Q: An aspartate on a helix of bacteriohemerythrin, from Clostridia, sits where the heavy and light chains of a designed antibody Fv meet in the modelled complex.

The target's sequence is: MFEWKDEYSRNIKEIDDQHKNLLKIGSKLHEILKLKKHEDNYDEIMEILHELRDYTRYHFDCEEKLLEEHGYEDIYLHKFQHKFFLKKLENLELEDVDENQISVIMGLLVFVSDWIVEHILKTDGEYVEYLNSKGVY

The starting Fv is: VH: QVQLKQSGPGLVQPSQSLSITCTVSGFEFKRYRTHWVRQSPGKGLEWLGVIRGRGTTKYNTPFTSRLSINKDNSKSQVFFKMNSLQSNDTAIYYCARQGLGSGRYFDYWGQGTLVTVSA VL: DILLTQSPVILSVSPGERVSFSCRASQSIIVQLHWYQQRTNGSPRLLIKYVNALMDGIPSRFSGSGSGTDFTLSINSVESEDIADYYCQQSDEYPLTFGAGTKLELK

Predicted structure:
Amino acid sequence: MFEWKDEYSRNIKEIDDQHKNLLKIGSKLHEILKLKKHEDNYDEIMEILHELRDYTRYHFDCEEKLLEEHGYEDIYLHKFQHKFFLKKLENLELEDVDENQISVIMGLLVFVSDWIVEHILKTDGEYVEYLNSKGVY
Amino acid sequence: QVQLKQSGPGLVQPSQSLSITCTVSGFEFKRYRTHWVRQSPGKGLEWLGVIRGRGTTKYNTPFTSRLSINKDNSKSQVFFKMNSLQSNDTAIYYCARQGLGSGRYFDYWGQGTLVTVSA
Amino acid sequence: DILLTQSPVILSVSPGERVSFSCRASQSIIVQLHWYQQRTNGSPRLLIKYVNALMDGIPSRFSGSGSGTDFTLSINSVESEDIADYYCQQSDEYPLTFGAGTKLELK
Repeated sequence: MFEWKDEYSRNIKEIDDQHKNLLKIGSKLHEILKLKKHEDNYDEIMEILHELRDYTRYHFDCEEKLLEEHGYEDIYLHKFQHKFFLKKLENLELEDVDENQISVIMGLLVFVSDWIVEHILKTDGEYVEYLNSKGVY
Repeated sequence: QVQLKQSGPGLVQPSQSLSITCTVSGFEFKRYRTHWVRQSPGKGLEWLGVIRGRGTTKYNTPFTSRLSINKDNSKSQVFFKMNSLQSNDTAIYYCARQGLGSGRYFDYWGQGTLVTVSA
Repeated sequence: DILLTQSPVILSVSPGERVSFSCRASQSIIVQLHWYQQRTNGSPRLLIKYVNALMDGIPSRFSGSGSGTDFTLSINSVESEDIADYYCQQSDEYPLTFGAGTKLELK
């Protein structure tokens, strides 16, 4: 589910490394589901959600800065998608994890997995070609 | 403003227990994670453990048998207790805050408590 | 446990010089590396999170770079207030670990 695949590479080392780290954080939630699903994992789930949101904000800031520095004019769509994802993560932190830990974990896993893969393959492909044409790798 | 204030310095005799209280202010303490880190000439900065928002703990392996971290949300206090101290436990002990919604790094630190274990 | 090796142990520089601090991890931590400053008689102060993201209030003369196992903290023009010990810390896995530090001093 959260495994790095060579096809995810967008030929920009900093961005690829950051995507790998996003996947690694996501895999921690998957481990709870596989190994500890019969325990109360509230504190561990919240720790992972907080790490995911904090790192995702860092990653988005890096991405947006890179695009701004190289004059990518259609950055507004990326900023909107980034804001939407961060808002979704924030809302999950406010939900009652105690009542539905497995459901929260599954919902988050599906959302993060689908978003990361689709965002990497679809949206980032367009700006990556632009950045590569400017010599950014 | 955010403050983590630690109990004063301690002179501890060998084989006795160390107790330090970290009192926090300036933020909604209940949800934050509090870590303990000590600093000694021999081992430098050494992470000891964490207590999380609902009171679960994780300890560095060498300390699991003698370290106990607890908290009282109503008093905004974290309690550090370590048993069976020896001379190599002489160090400055810090409580440190992991920010809400942040990764495992420490944005605010207590002033430190010098603990000396007499020979 | 992930070992962080900092070098050199001591950096002696004149004001205005550029200086770099090295931190090497015993295994890849990708970008899970943070930098702290500790002045004499003070507590550690977080300077940089995730290799290169400066904390609020940290002067822009500080910067960080690296990924994987090799990381660098740089000060592009050292000021007297920068005299301190500098530590790297990894957050990739428990136990959280620190480097042994690099002392920055004036010539």

What surrounds that residue, and how are edits judged?

A: That is Asp54, on a helical face with Asp43, Glu44, Glu47 and Glu51. The heavy chain covers much of this acidic stretch, while the light chain reaches Tyr55, Tyr58 and the region around Asn21. Binder residues carry H: or L:, target residues have no prefix, and numbering is sequential along each chain. All structures and outcomes here come from calculation, with nothing measured experimentally. Each variant is compared with the parent, the best design so far.

Q: H:Leu100 rests against His50. What comes of changing H:leucine 100 to isoleucine?

A: Predicted affinity is much lower, and leucine stays. No reliable model of the complex emerges. The two side chains are isomers, so the likely problem is shape: branching next to the backbone may not suit this loop.

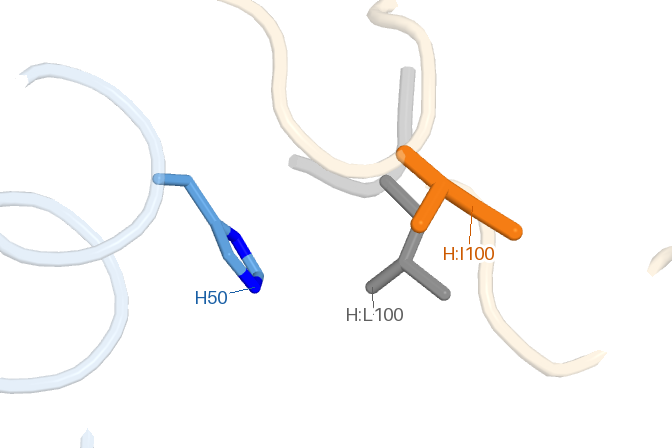
H:leucine 100 to isoleucine beside His50, with the old side chain gray, the new one orange and the target's residues blue. Only one of the repeated predictions is pictured each time, with dashes for its possible hydrogen bonds; a bond that most other predictions lack is treated as absent in the text.

Q: L:Tyr94 lies against Glu47 and hydrogen bonds to it. How does L:tyrosine 94 to leucine fare?

A: It is a far poorer predicted binder and is dropped. The Fv cannot be placed with confidence. Leucine lacks both the ring and the hydroxyl, and this variant alone cannot say which loss matters.

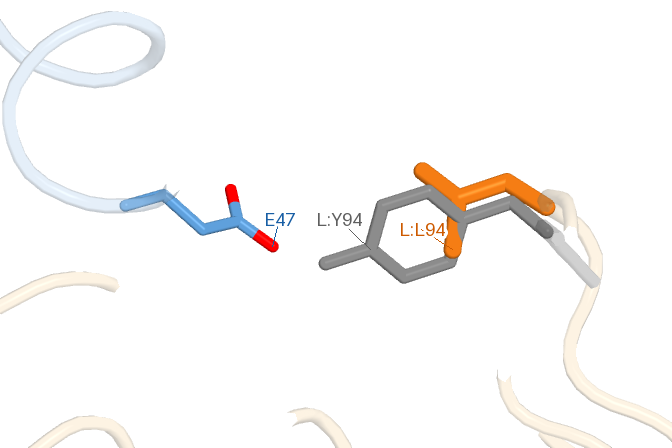
L:tyrosine 94 to leucine, shown with Glu47.

Q: H:Gly53 only grazes Asp43. What about H:glycine 53 to alanine?

A: Predicted binding is improved, and this variant becomes the parent. Alanine also just grazes Asp43, so the contacts do not explain the gain. Its methyl group may restrict the flexibility of the loop.

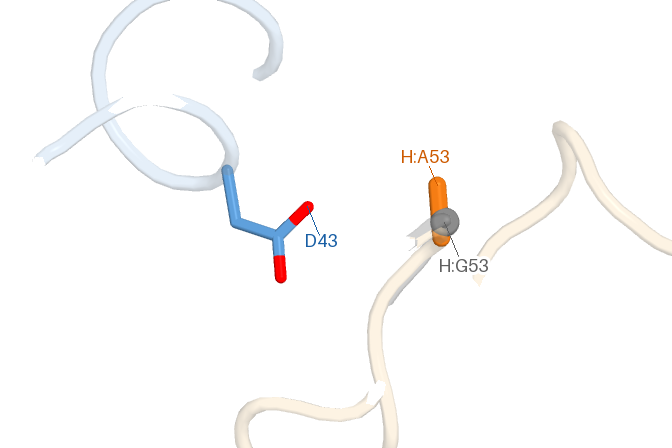
H:glycine 53 to alanine, shown with Asp43.

Q: Back at the ring that meets Glu47, what does L:tyrosine 94 to tryptophan do?

A: Predicted binding is essentially unchanged, so tyrosine is retained. Tryptophan merely brushes Glu44. Elsewhere, H:Gln98 gains a hydrogen bond to Glu47 and H:Arg104 a salt bridge to Glu44, while the bonds from H:Arg33 to His50 and H:Gly103 to Asp54 disappear. Set beside leucine, this suggests that an aromatic ring matters more than the hydroxyl.

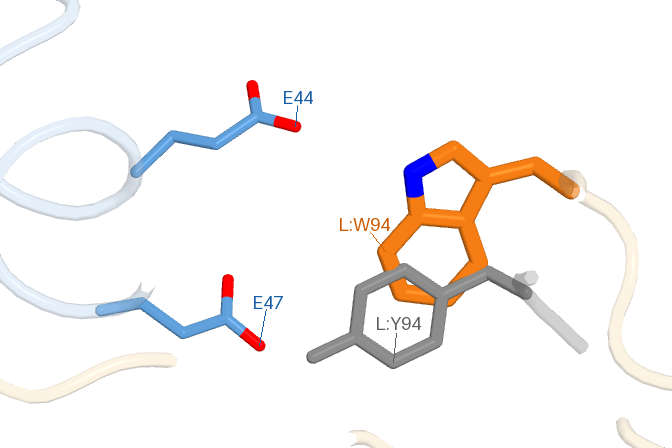
L:tyrosine 94 to tryptophan, with Glu44 and Glu47.

Q: H:Tyr105 touches Asp54 and donates a hydrogen bond to it. What follows from H:tyrosine 105 to threonine?

A: Predicted affinity is about the same, and the parent stands. Threonine makes no lasting contact, and H:Arg52 loses its salt bridge to Glu47. However, H:Gln98 bonds to Glu47 and L:Tyr50 to Glu51, which may compensate.

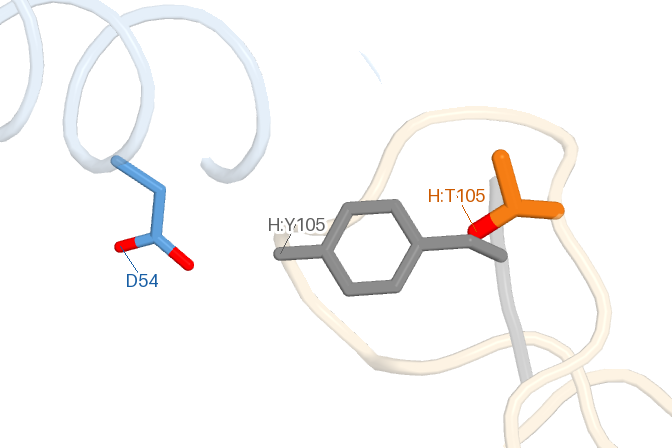
H:tyrosine 105 to threonine, shown with Asp54.

Q: H:Gly103 bonds to Asp54 through its backbone. What is the effect of H:glycine 103 to tyrosine?

A: It is strongly disfavored by the calculation, and glycine remains. There is no dependable pose to inspect. A bulky ring may crowd the helix, or the loop may need a bend that glycine adopts easily.

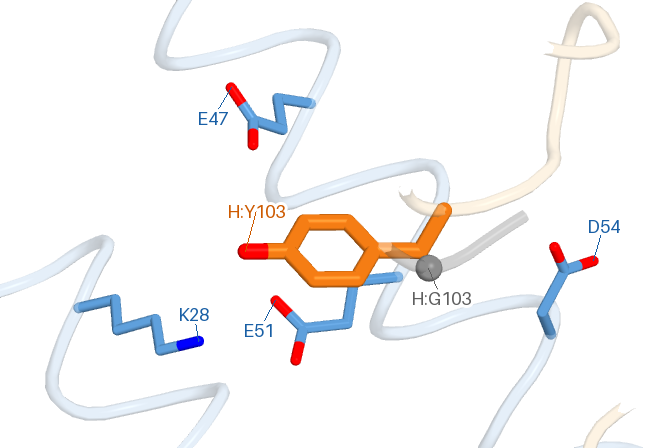
H:glycine 103 to tyrosine, with Lys28, Glu47, Glu51 and Asp54.

Q: H:Gln98 makes only slight contact with Glu47. How about H:glutamine 98 to lysine?

A: Predicted binding is sharply reduced, so the edit is discarded. Lysine settles against Glu47, and H:Arg33 replaces H:Arg52 as that residue's salt bridge partner. H:Arg54 loses its backbone bond to Asp43 and its salt bridge to Asp98. Another positive charge may disturb the existing pairings, even on an acidic surface.

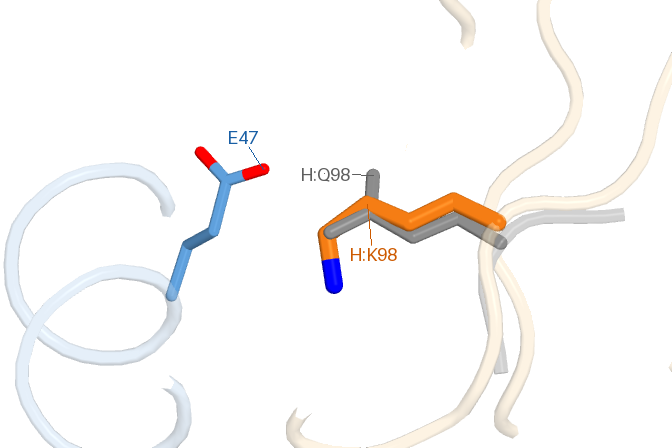
H:glutamine 98 to lysine, shown with Glu47.

Q: L:Gln32 sits against Asn21 and hydrogen bonds to both it and Glu51. What happens with L:glutamine 32 to tyrosine?

A: The variant is predicted to bind much more weakly and is set aside. Its placement is uncertain. Glutamine's compact amide can link the two target residues, probably in a space that a rigid ring fits badly.

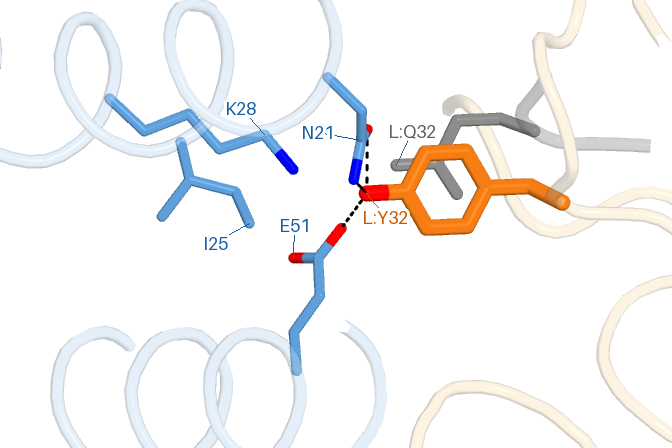
L:glutamine 32 to tyrosine, with Asn21, Ile25, Lys28 and Glu51.

Q: H:Arg52 leans on Asp43 and forms salt bridges with Glu44 and Glu47. What of H:arginine 52 to tyrosine?

A: Predicted affinity is higher, and the new parent carries H:Tyr52 along with H:Ala53. The ring lies across Asp43, Glu44 and Glu47, with a hydrogen bond to Glu47. H:Lys58 now forms a salt bridge with Glu44, and H:Gln98 bonds to Glu47. Broader packing, with a neighbor supplying the charge, plausibly outweighs the lost arginine.

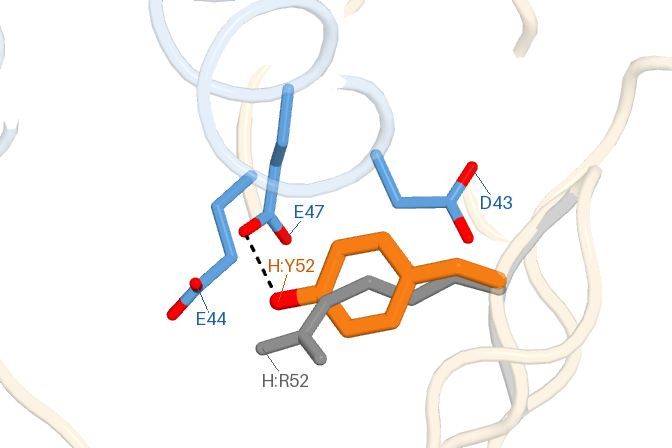
H:arginine 52 to tyrosine, with Asp43, Glu44 and Glu47.

Q: In this parent, L:Tyr50 packs against Tyr55. How does L:tyrosine 50 to aspartate turn out?

A: It is a much poorer predicted binder, and the parent is kept. No trustworthy pose results. The edit removes a ring and puts negative charge near Glu51 and Asp54, and either could be costly.

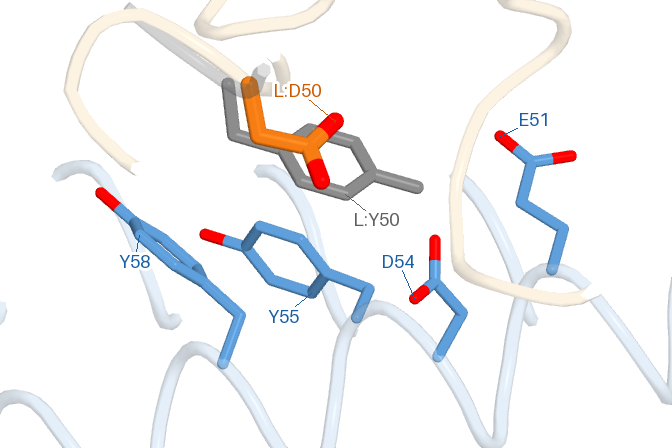
L:tyrosine 50 to aspartate, laid onto the parent's pose, with Glu51, Asp54, Tyr55 and Tyr58.

Q: H:Arg104 contacts Glu47 and lies near Lys28, which is also positive. What does H:arginine 104 to glutamine bring?

A: Predicted affinity is far lower, so arginine stays. Glutamine still touches Glu47 and removes the like-charge pairing. H:Arg54 and H:Thr56 lose their backbone bonds to Asp43, although salt bridges form from H:Arg54 to Asp43 and H:Arg33 to Glu47. Arginine's attraction to the acidic helix probably counts for more than repulsion from Lys28.

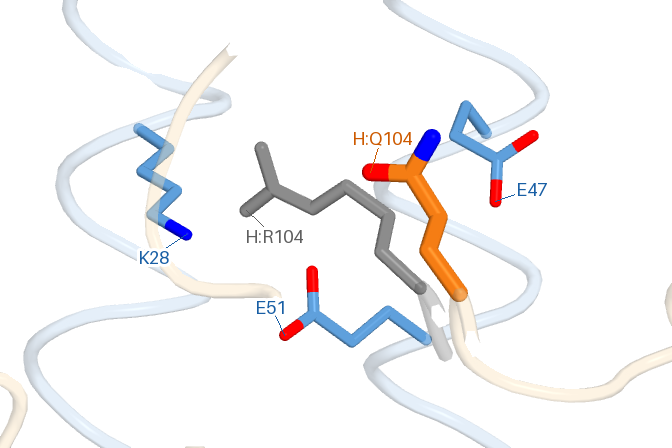
H:arginine 104 to glutamine, with Lys28, Glu47 and Glu51.

Q: H:Ser102 skims Glu51 and Asp54. What about H:serine 102 to aspartate?

A: Predicted binding is roughly unchanged, and serine is kept. The new carboxylate sits near that of Asp54, while H:Tyr105 gains packing against Asp54. Any repulsion seems to be small or offset.

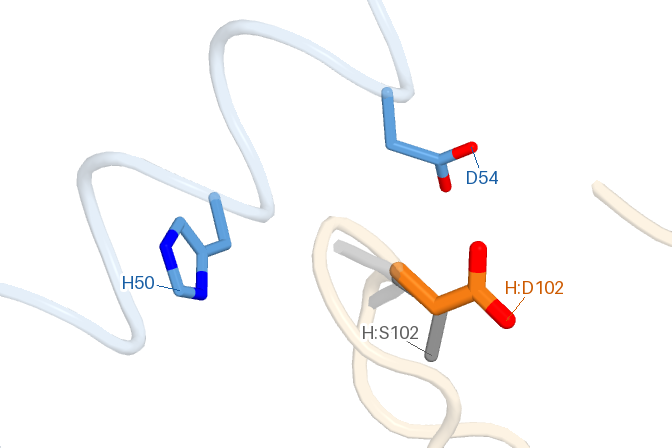
H:serine 102 to aspartate, with His50 and Asp54.

Q: Returning to the ring against Tyr55, what is the result of L:tyrosine 50 to valine?

A: The calculation strongly disfavors it, and tyrosine remains. The complex cannot be modelled confidently. Since uncharged valine fares badly too, charge alone is unlikely to explain the aspartate result, and loss of the large aromatic side chain is the likely shared cause.

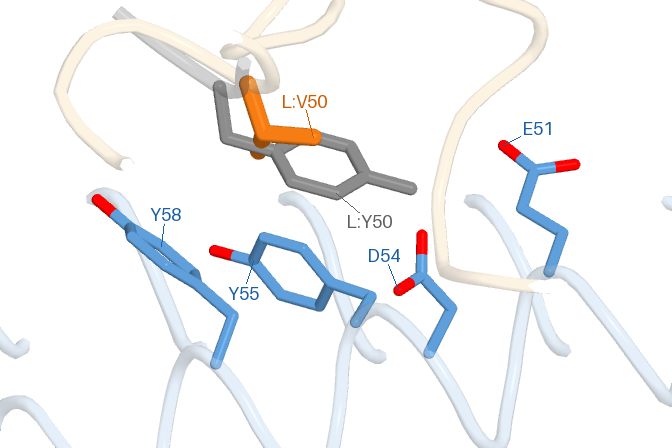
L:tyrosine 50 to valine, laid onto the parent's pose, with Glu51, Asp54, Tyr55 and Tyr58.

Q: L:Tyr94 has only a glancing contact with Glu47 in the current parent. How does L:tyrosine 94 to asparagine compare?

A: It is predicted to bind more weakly and is not carried forward. Asparagine finds no steady partner. H:Tyr52 loses its hold on Glu47, although H:Arg33 and H:Arg54 gain salt bridges. Together with leucine and tryptophan, this suggests that a ring here supports neighboring contacts.

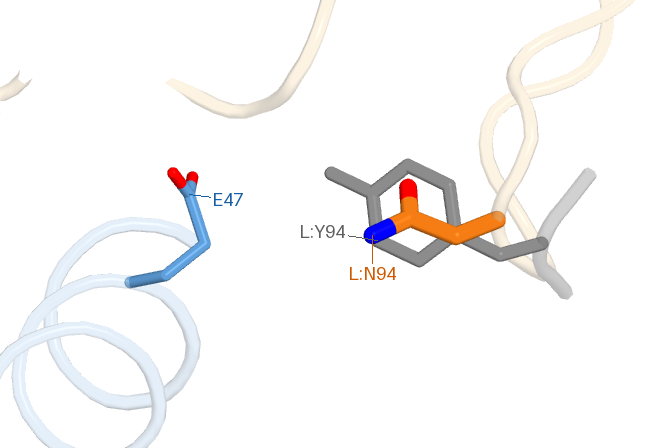
L:tyrosine 94 to asparagine, shown with Glu47.

Q: L:Ile30 nestles against Lys20, Asn21 and Lys24. What comes of L:isoleucine 30 to leucine?

A: This is a better predicted binder, and it becomes the parent. Leucine touches Lys20 and Asn21 but leaves Lys24. L:Asn52 gains packing against Tyr58 and H:Arg54 bonds to the backbone of Glu95, while L:Asp92 loses a backbone bond to Lys28. The local contacts do not explain the gain, though the Fv may sit a little differently.

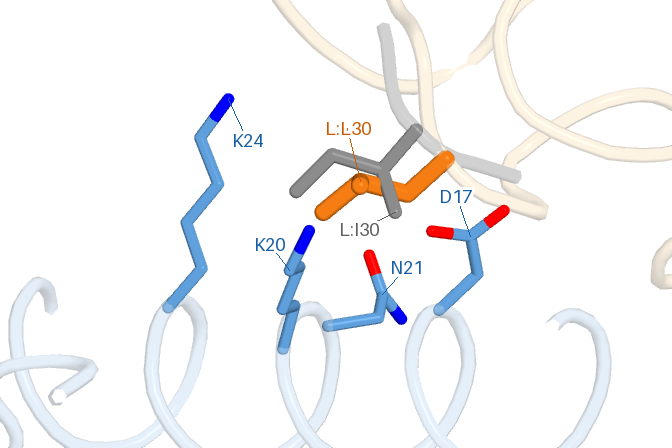
L:isoleucine 30 to leucine, with Asp17, Lys20, Asn21 and Lys24.

Q: Which design is best overall?

A: It combines H:glycine 53 to alanine, H:arginine 52 to tyrosine and L:isoleucine 30 to leucine. It is predicted to bind far more tightly than the starting Fv, and its interface is modelled with confidence.

Its sequence is: VH: QVQLKQSGPGLVQPSQSLSITCTVSGFEFKRYRTHWVRQSPGKGLEWLGVIYARGTTKYNTPFTSRLSINKDNSKSQVFFKMNSLQSNDTAIYYCARQGLGSGRYFDYWGQGTLVTVSA VL: DILLTQSPVILSVSPGERVSFSCRASQSILVQLHWYQQRTNGSPRLLIKYVNALMDGIPSRFSGSGSGTDFTLSINSVESEDIADYYCQQSDEYPLTFGAGTKLELK

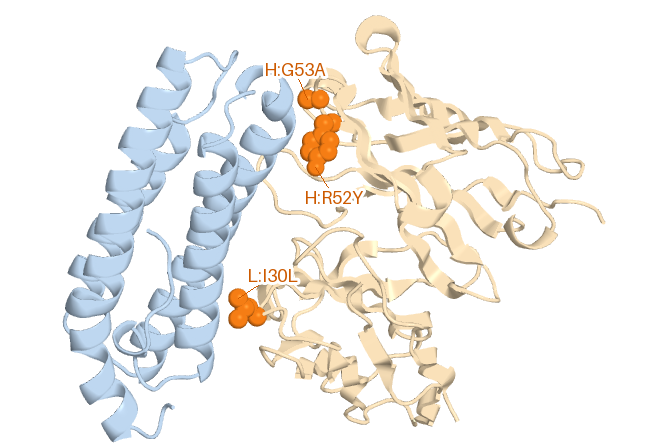
The whole final complex, with the target pale blue, the binder pale orange and the side chains that differ from the start as orange spheres.

Q: What does this target want from a binder?

A: Along the acidic helix, the predictions favor a mix of packing, hydrogen bonds and well-placed positive charge. H:Tyr52 covers Asp43 and Glu47, with alanine beside it at H:53 and the backbone of H:Arg54 through H:Thr56 holding Asp43. Neutral H:Gln98 bonds to Glu47. Salt bridges join H:Lys58 to Glu44, H:Arg104 to Glu51 and L:Lys49 to Asp54.

On the light chain, they favor tyrosine at L:50 against Asp54, Tyr55 and Tyr58, and an aromatic ring at L:94. They also prefer glutamine at L:32, between Asn21 and Glu51, and leucine at L:30, against Lys20 and Asn21. On the heavy chain, H:102 tolerates aspartate and H:105 threonine, without predicted gain.

The predictions argue against isoleucine at H:100, a bulky ring at H:103 or L:32, and losing the ring at L:50 or L:94. Charge is best judged position by position, since adding it with lysine at H:98 and removing it with glutamine at H:104 both greatly reduce predicted binding.